Q: The target is a lipoyl-binding domain-containing protein, possibly just one domain of it: MPFMYELTLAPGEPEYTFVQQLVPVGTLVSTGQPVATLTDGAMEYHVPAPRQGLIVQWFVEHGGRVAGNDGLARIVCEGEAEEVPPASPMRLG

The starting nanobody, numbered sequentially like the target, is: QWQLVESGGGLVQAGGSLRLSCTASGFTFSESYMGWYRQTAGNEREWVAAILPDGSTVYADSVKGRFTISRDNAKNTVYLQMNSLKPEDTAVYYCAAADLRRRVRGSDIGYWGQGTPVTVSS

Computed backbone of the complex, before any changes:
Amino acid sequence: MPFMYELTLAPGEPEYTFVQQLVPVGTLVSTGQPVATLTDGAMEYHVPAPRQGLIVQWFVEHGGRVAGNDGLARIVCEGEAEEVPPASPMRLG
Amino acid sequence: QWQLVESGGGLVQAGGSLRLSCTASGFTFSESYMGWYRQTAGNEREWVAAILPDGSTVYADSVKGRFTISRDNAKNTVYLQMNSLKPEDTAVYYCAAADLRRRVRGSDIGYWGQGTPVTVSS
Repeated sequence: MPFMYELTLAPGEPEYTFVQQLVPVGTLVSTGQPVATLTDGAMEYHVPAPRQGLIVQWFVEHGGRVAGNDGLARIVCEGEAEEVPPASPMRLG
Repeated sequence: QWQLVESGGGLVQAGGSLRLSCTASGFTFSESYMGWYRQTAGNEREWVAAILPDGSTVYADSVKGRFTISRDNAKNTVYLQMNSLKPEDTAVYYCAAADLRRRVRGSDIGYWGQGTPVTVSS
């Protein structure tokens, strides 16, 4: 069954600055596909999509501040309406 | 009260065309995600097409080039023009909507129509 979820940062994640959206609204993304770049001032991180789906809305833009439990985007996906796990940013470099 | 009503389904020969309509009431139509889904017996619903508030359209690979989604904000209606229909397109077609102004933590239940059946005969 199709359902919608918010792409959220995992609990306990520190505060990041949102660097950029890697894909625009209207993009179908794969599970694990990087969809955003964040920075903590020292390093950059990719945020992977937790499940395949269609990005229908972004909640943050360049320069926005985000931390654990914050939502970044709304995604429409297929499957059972289960809790989608939050995303853990993946360090680049 | 939020309602979606689909219409325009029916029986059509392969290679033919149908235009589905979905009329919405009780929410801010111009600020909504609108999508078409379809379902065959015994299977999960399959996403077909979507239209976003900025007018962007997205299609499943199986329907690209054959189906066109559009919206008329003055009539609170989204359309699915289905051309070059194949027997594999036979399904109950559902309209779905989500109000993108409202944020709800976790999984969010969108709005669904009751469905309109489409049968494409060989």

A: Every structure and outcome here is a computed prediction, not a laboratory measurement.

Q: Is the p.Arg102Tyr + p.Arg103Asn variant predicted to be a better binder than the start?

A: No, predicted worse, so the start remains the working design. In its CDR3 loop, Arg102 makes a backbone hydrogen bond to target Arg74, while Arg103 forms a salt bridge with target Glu6 and rests on Phe59. The variant has no reliable pose, perhaps partly because asparagine cannot supply that charge.

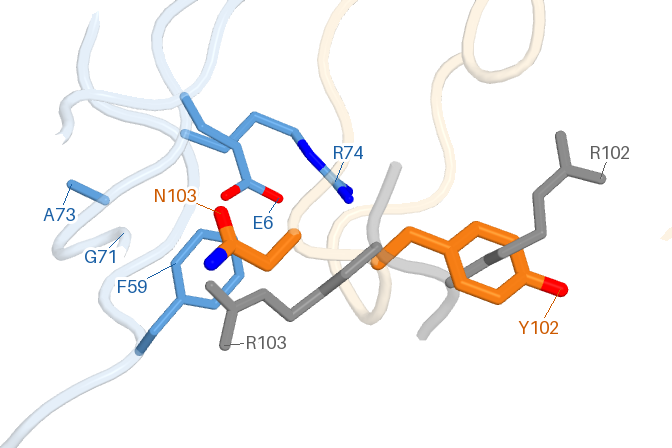
Binder edits p.Arg102Tyr + p.Arg103Asn are overlaid on the earlier pose, old side chains gray and new ones orange, with target residues including Glu6, Phe59 and Arg74 in blue. These views use one predicted model apiece and draw its polar contacts as dashes; some don't hold up in repeat predictions, and the text doesn't count them.

Q: Would you keep or drop p.Arg105Lys + p.Ser107Trp?

A: Either way; predicted binding hardly shifts, and the working design stays. In CDR3, Trp107 trades serine's hydrogen bond to the target's Glu82 backbone for packing on Phe3 and Ala81 through Glu83. Lys105 finds no steady partner, where arginine only grazed the target. Despite added contacts elsewhere, there is no net benefit.

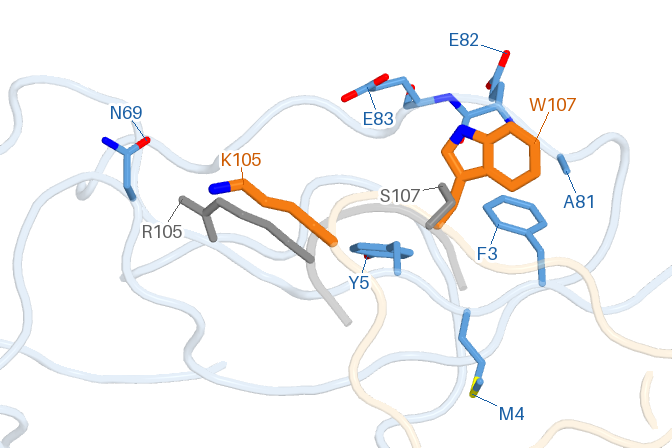
Edits p.Arg105Lys + p.Ser107Trp appear with target Phe3, Asn69 and Ala81 through Glu83.

Q: Does p.Tyr33Asp + p.Arg105His strengthen or weaken the complex?

A: It is predicted to weaken it. Tyr33 in CDR1 lies against target Val56 and Val76, while the binder's Arg105 is peripheral. A small, charged aspartate plausibly suits those greasy valines poorly, though the variant cannot be placed with confidence.

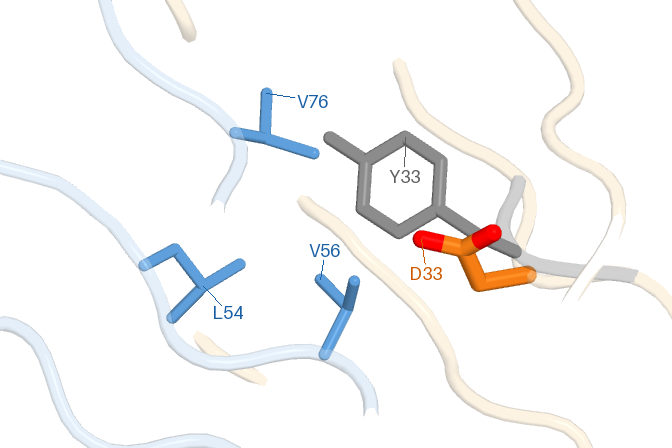
Edit p.Tyr33Asp is overlaid on the earlier pose beside target Leu54, Val56 and Val76.

Q: Assuming p.Asp99Trp + p.Arg103Thr were built, would it beat the working design?

A: Probably not; it is expected to fall short. The binder's Asp99 has a backbone hydrogen bond to target Arg74, and its Arg103 pairs with target Glu6. No dependable pose emerges, and either added bulk or lost charge could be responsible.

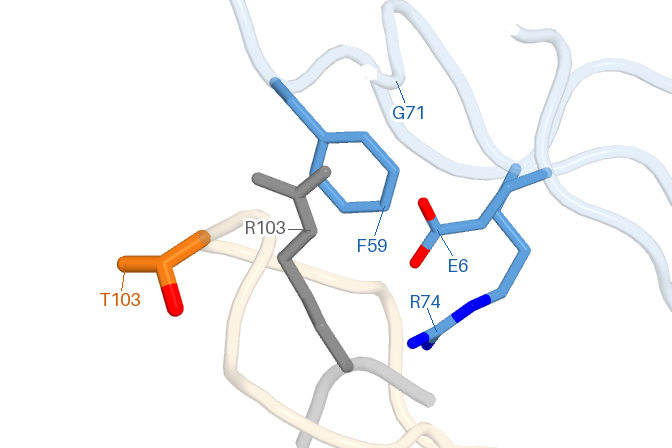
Edit p.Arg103Thr is overlaid on the earlier pose near target Glu6, Phe59 and Arg74.

Q: Is p.Ala98Trp + p.Leu100Asn predicted to be the better binder?

A: No, predicted worse. In CDR3, Ala98 sits against target Met4 and Leu100 against target Val56. Tryptophan may crowd the first spot and asparagine may be too polar for the second, but the new arrangement is uncertain.

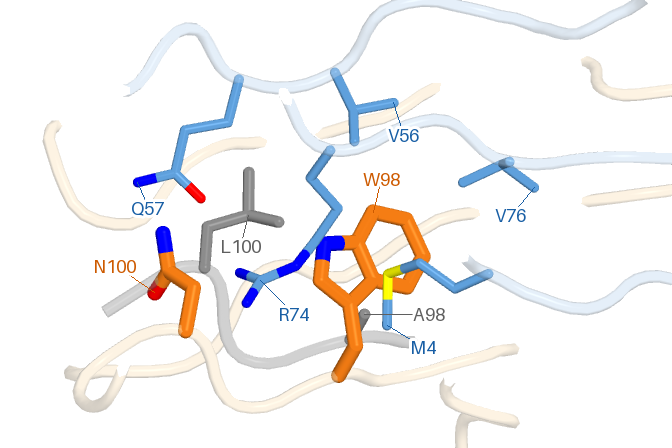
Edits p.Ala98Trp + p.Leu100Asn appear with target Met4, Val56 and Gln57.

Q: Would you keep or drop p.Val104Ile + p.Arg105Ile?

A: Either way; modelled binding is about level, so neither edit carries forward. Both CDR3 positions only brush target Glu6, before and after. Elsewhere, the binder's Ile109 gains packing on target Pro2 while hydrogen bonds to target Met4 and Glu82 disappear, changes that may cancel.

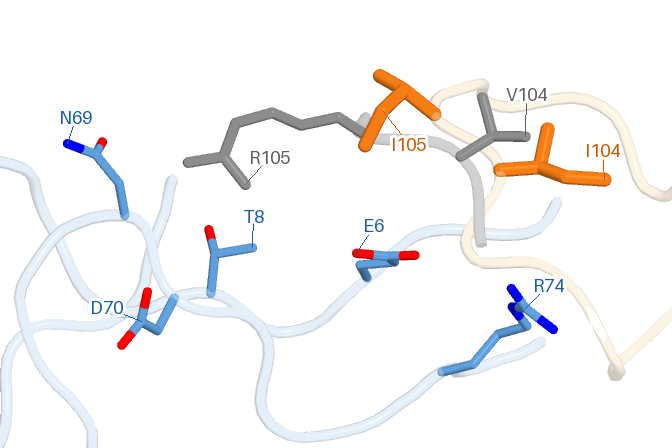
Edits p.Val104Ile + p.Arg105Ile appear with target Glu6, Asn69 and Arg74.

Q: Does p.Tyr33Ile + p.Asp108Val strengthen or weaken the complex?

A: It weakens the modelled complex, leaving no trustworthy pose. Isoleucine is hydrophobic but may not cover target Val56 and Val76 as the tyrosine ring does. The binder's Asp108 also touches target Met4 and pairs with its backbone, so either edit could be at fault.

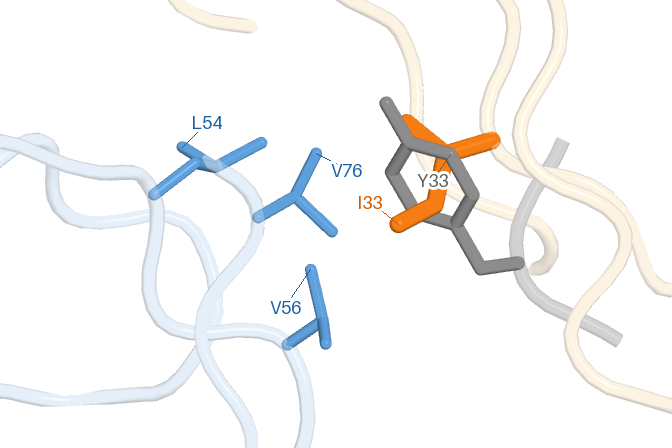
Edit p.Tyr33Ile appears with target Leu54, Val56 and Val76.

Q: If p.Asp99Thr + p.Arg103Gly were built, would it beat the working design?

A: Probably not; the prediction falls short, with the binder's placement unresolved. Gly103 has no side chain to reach target Glu6 or Phe59 and may loosen CDR3. Thr99 might also disturb the backbone bond to target Arg74.

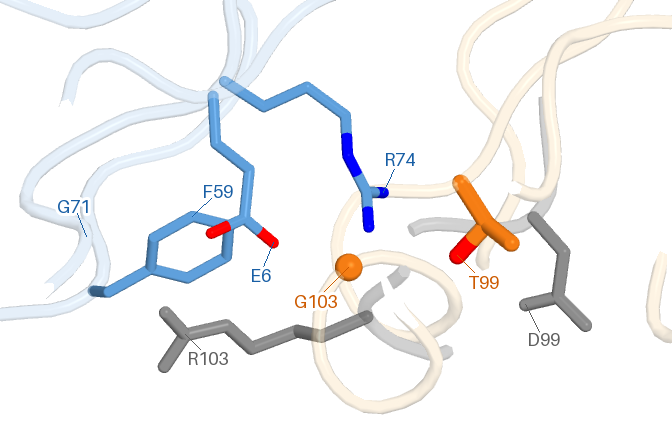
Edits p.Asp99Thr + p.Arg103Gly are overlaid on the earlier pose near target Glu6, Phe59 and Arg74.

Q: Is p.Asp99Ser + p.Arg103Glu predicted to bind better?

A: No, predicted comparable, and the working design stands. The binder's Ser99 only skims target Met4 and Arg74, and its Glu103 has no stable contact. However, its Arg105 takes over the salt bridge with target Glu6, and its Val104 picks up a backbone bond to target Arg74. Such compensation may explain why the charge reversal is tolerated.

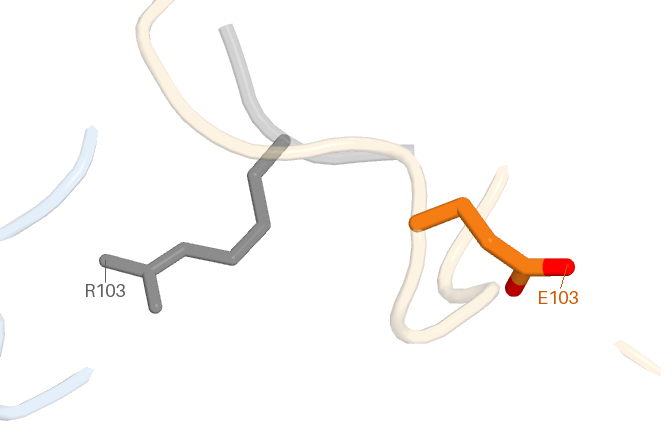
Edit p.Arg103Glu is shown with the old binder laid onto the new pose and no target residue close enough to draw.

Q: Would you keep or drop p.Arg105Leu + p.Gly106Ile?

A: Drop it; predicted binding suffers. Both CDR3 residues make only glancing contact beforehand, and the variant has no clear pose, so the contacts don't explain the loss.

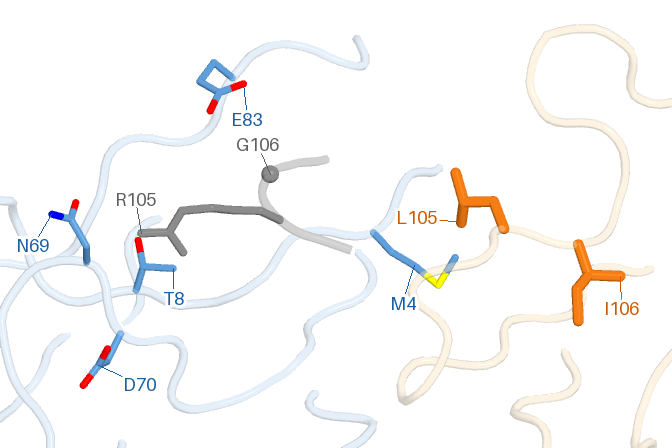
Edits p.Arg105Leu + p.Gly106Ile are overlaid on the earlier pose near target Met4, Asn69 and Glu83.

Q: Does p.Val58Glu + p.Leu100Trp strengthen or weaken the complex?

A: It is computed to weaken it. Val58 in CDR2 rests on target Gly26 and Leu54, and Leu100 in CDR3 on target Val56. A charge at the first nonpolar patch or a large ring at the second could interfere, but there is no firm pose to say which.

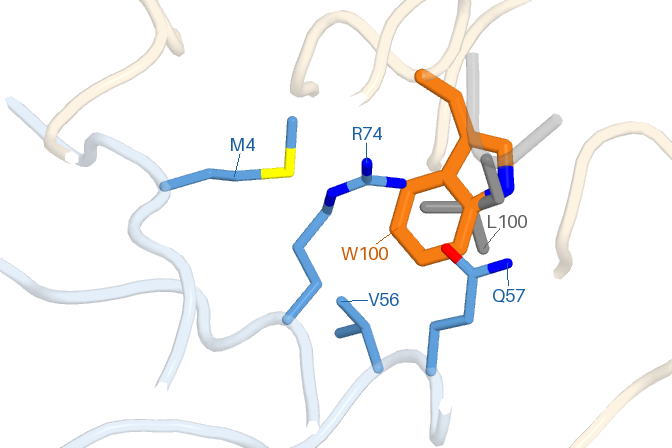
Edit p.Leu100Trp appears with target Val56, Gln57 and Arg74.

Q: Assuming p.Val58Ala + p.Arg102Leu were built, would it beat the working design?

A: Most likely, yes, by a wide predicted margin, and it becomes the working design. Ala58 keeps contact with target Leu54 but lets go of Gly26, and Leu102 retains the backbone bond to target Arg74. CDR3 also resettles: Ser107 replaces Asp108 as the backbone partner of target Met4, and Ile109 nestles against target Pro2 and Val76, while Asp99 and Ser107 lose their earlier hydrogen bonds. That rearrangement may drive the gain, though neither edit can be credited alone.

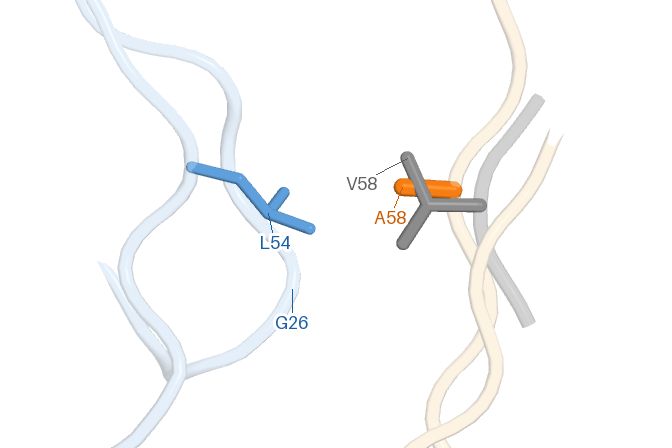
Edit p.Val58Ala appears with target Gly26 and Leu54.

Q: Is p.Gly106Ser + p.Asp108Pro predicted to improve on that?

A: Yes, predicted far better, and both edits carry forward. Ser106 lies against target Tyr5, where glycine merely grazed Met4, and the binder's Arg105 gains a backbone pairing with target Glu6. Position 108 remains a faint contact, so proline may act by stiffening CDR3 along the target strand. The gain comes despite binder Arg103 nearing the like-charged target Arg74.

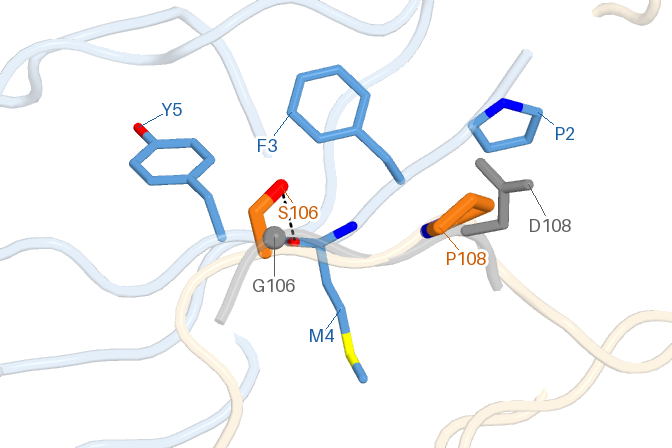
Edits p.Gly106Ser + p.Asp108Pro appear with target Pro2 through Tyr5.

Q: Would you keep or drop p.Leu52Ser + p.Arg103Gly?

A: Drop it; predicted binding suffers badly. Leu52 in CDR2 covers target Val25 and Val56, and the binder's Arg103 engages target Glu6 and Phe59. Shrinking both presumably strips packing from two sites, and no convincing pose remains.

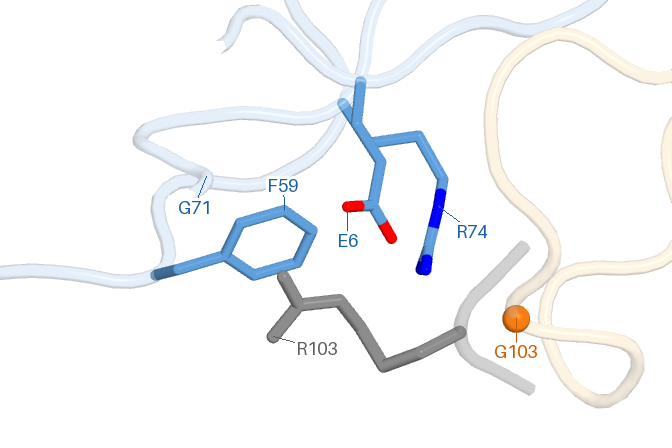
Edit p.Arg103Gly appears with target Glu6, Phe59 and Arg74.

Q: Does p.Leu100Ser + p.Arg103Gln strengthen or weaken the complex?

A: It greatly weakens the predicted complex, and the pose becomes uncertain. The binder's Leu100 makes backbone hydrogen bonds to target Gln57 and Arg74. Serine could make those too, so any harm there may involve loop shape. Neutral Gln103 cannot keep the salt bridge with target Glu6.

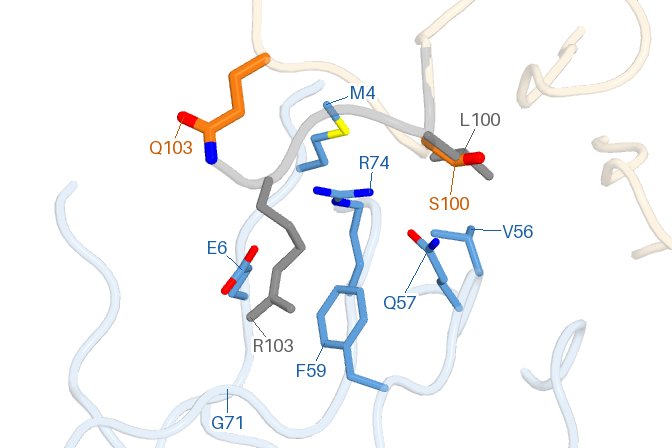
Edits p.Leu100Ser + p.Arg103Gln are overlaid on the earlier pose near target Glu6, Gln57 and Arg74.

Q: If p.Leu100Trp + p.Val104His were built, would it beat the working design?

A: Probably not; it is expected to fall far short. The binder's Val104 scarcely meets the target, whereas its Leu100 bonds to target Gln57 and Arg74. Tryptophan at 100 again accompanies an unreliable pose, which suggests crowding without clearing histidine.

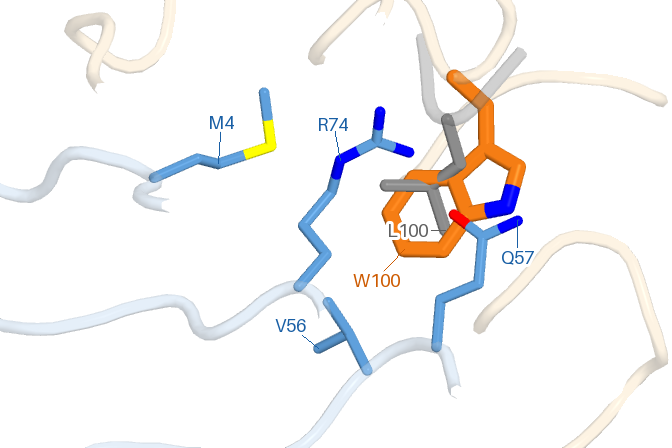
Edit p.Leu100Trp appears with target Met4, Val56, Gln57 and Arg74.

Q: Is p.Ser56Leu + p.Ile109Tyr predicted to be the better binder?

A: No, predicted far worse. In CDR2, Leu56 turns a light touch on target Val25 into packing. But in CDR3, Ile109 pairs with the target's Pro2 backbone and fits against Pro2, Phe3 and Val76, while Tyr109 rests only on target Met4. Losing that anchor probably outweighs the new contact.

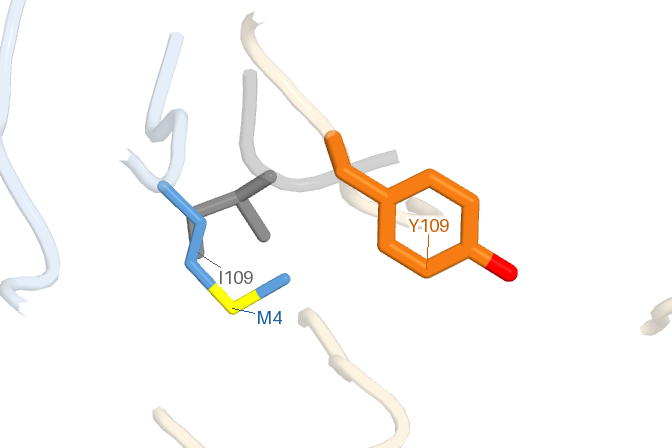
Edit p.Ile109Tyr appears with target Met4, the old binder laid onto the new pose.

Q: Would you keep or drop p.Leu102Arg + p.Ser106Gln?

A: Keep it; predicted binding improves, making this the working design. Binder position 102 holds its backbone bond to target Arg74 with either side chain. Gln106 keeps serine's contact with target Tyr5, adds Phe3, and hydrogen-bonds to the target backbone at Ala81, Glu82 and Val84. Its longer reach and amide tip are the likelier cause, although the edits come together.

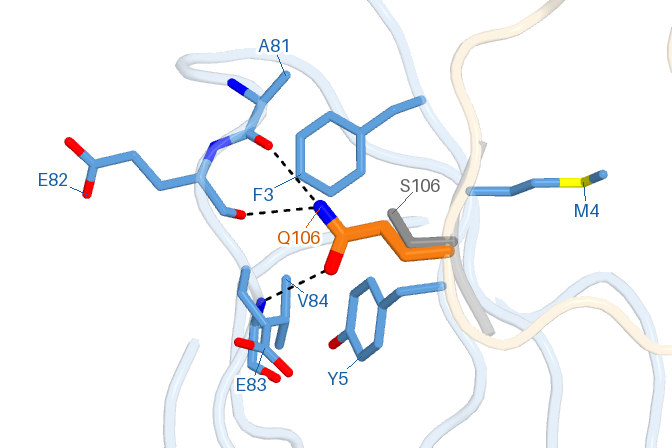
Edit p.Ser106Gln appears with target Phe3, Tyr5, Ala81, Glu82 and Val84.

Q: Does p.Val104Gly + p.Ile109Phe strengthen or weaken the complex?

A: It is predicted to weaken it, so it is set aside. Gly104 preserves valine's backbone bond to target Glu6. Phe109 still meets target Pro2, Phe3 and Val76 and adds Met4, but loses the backbone pairing with Pro2. The ring may displace the binder's backbone, or glycine may make CDR3 too flexible.

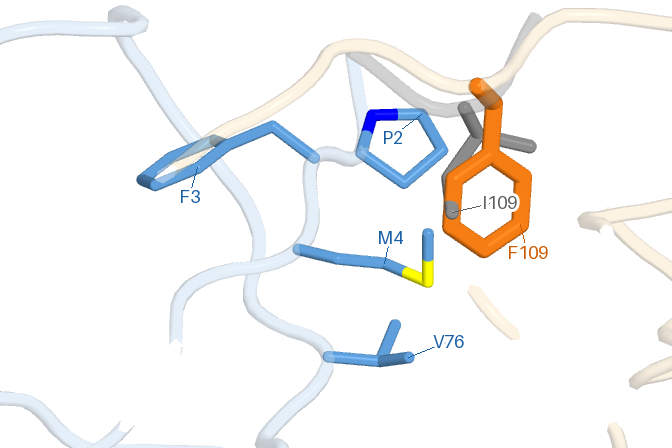
Edit p.Ile109Phe appears with target Pro2, Phe3, Met4 and Val76.

Q: Which design ranks best overall?

A: The one carrying p.Val58Ala + p.Gly106Gln + p.Asp108Pro relative to the start, with position 102 back to arginine. It is predicted to bind far better than the start, with a confidently modelled interface.

Its sequence is: QWQLVESGGGLVQAGGSLRLSCTASGFTFSESYMGWYRQTAGNEREWVAAILPDGSTAYADSVKGRFTISRDNAKNTVYLQMNSLKPEDTAVYYCAAADLRRRVRQSPIGYWGQGTPVTVSS

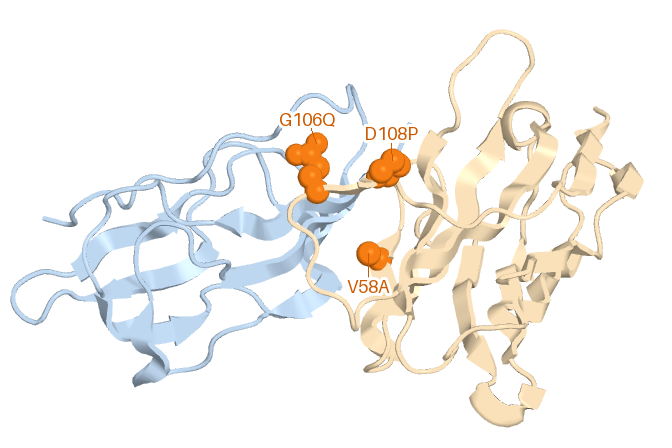
The whole final complex shows the target in pale blue and the binder in pale orange, with side chains that differ from the start as orange spheres.

Q: What does this target want from a binder?

A: The predictions favor a CDR3 running along the target's first residues, with binder Arg105, Ser107 and Ile109 pairing backbone to backbone with target Glu6, Met4 and Pro2. They favor a long polar glutamine at binder position 106, proline at 108 and a branched aliphatic side chain at 109. A positive partner for target Glu6, usually binder Arg103, also seems useful.

Around that loop, the favored contacts are largely hydrophobic. Binder Tyr33 and Leu52 cover target Val25, Val56 and Val76, and the small Ala58 and Ala98 meet target Leu54 and Met4. Framework Tyr37 and Trp112 rest on target Pro2, and framework Trp47 on target Leu28.

The predictions disfavor variants that replace binder Tyr33 or Leu100, shrink Leu52, put aromatic rings at 98 or 109, or remove Arg103 without another partner for target Glu6. Since every variant changes two positions, each single-residue preference remains an inference.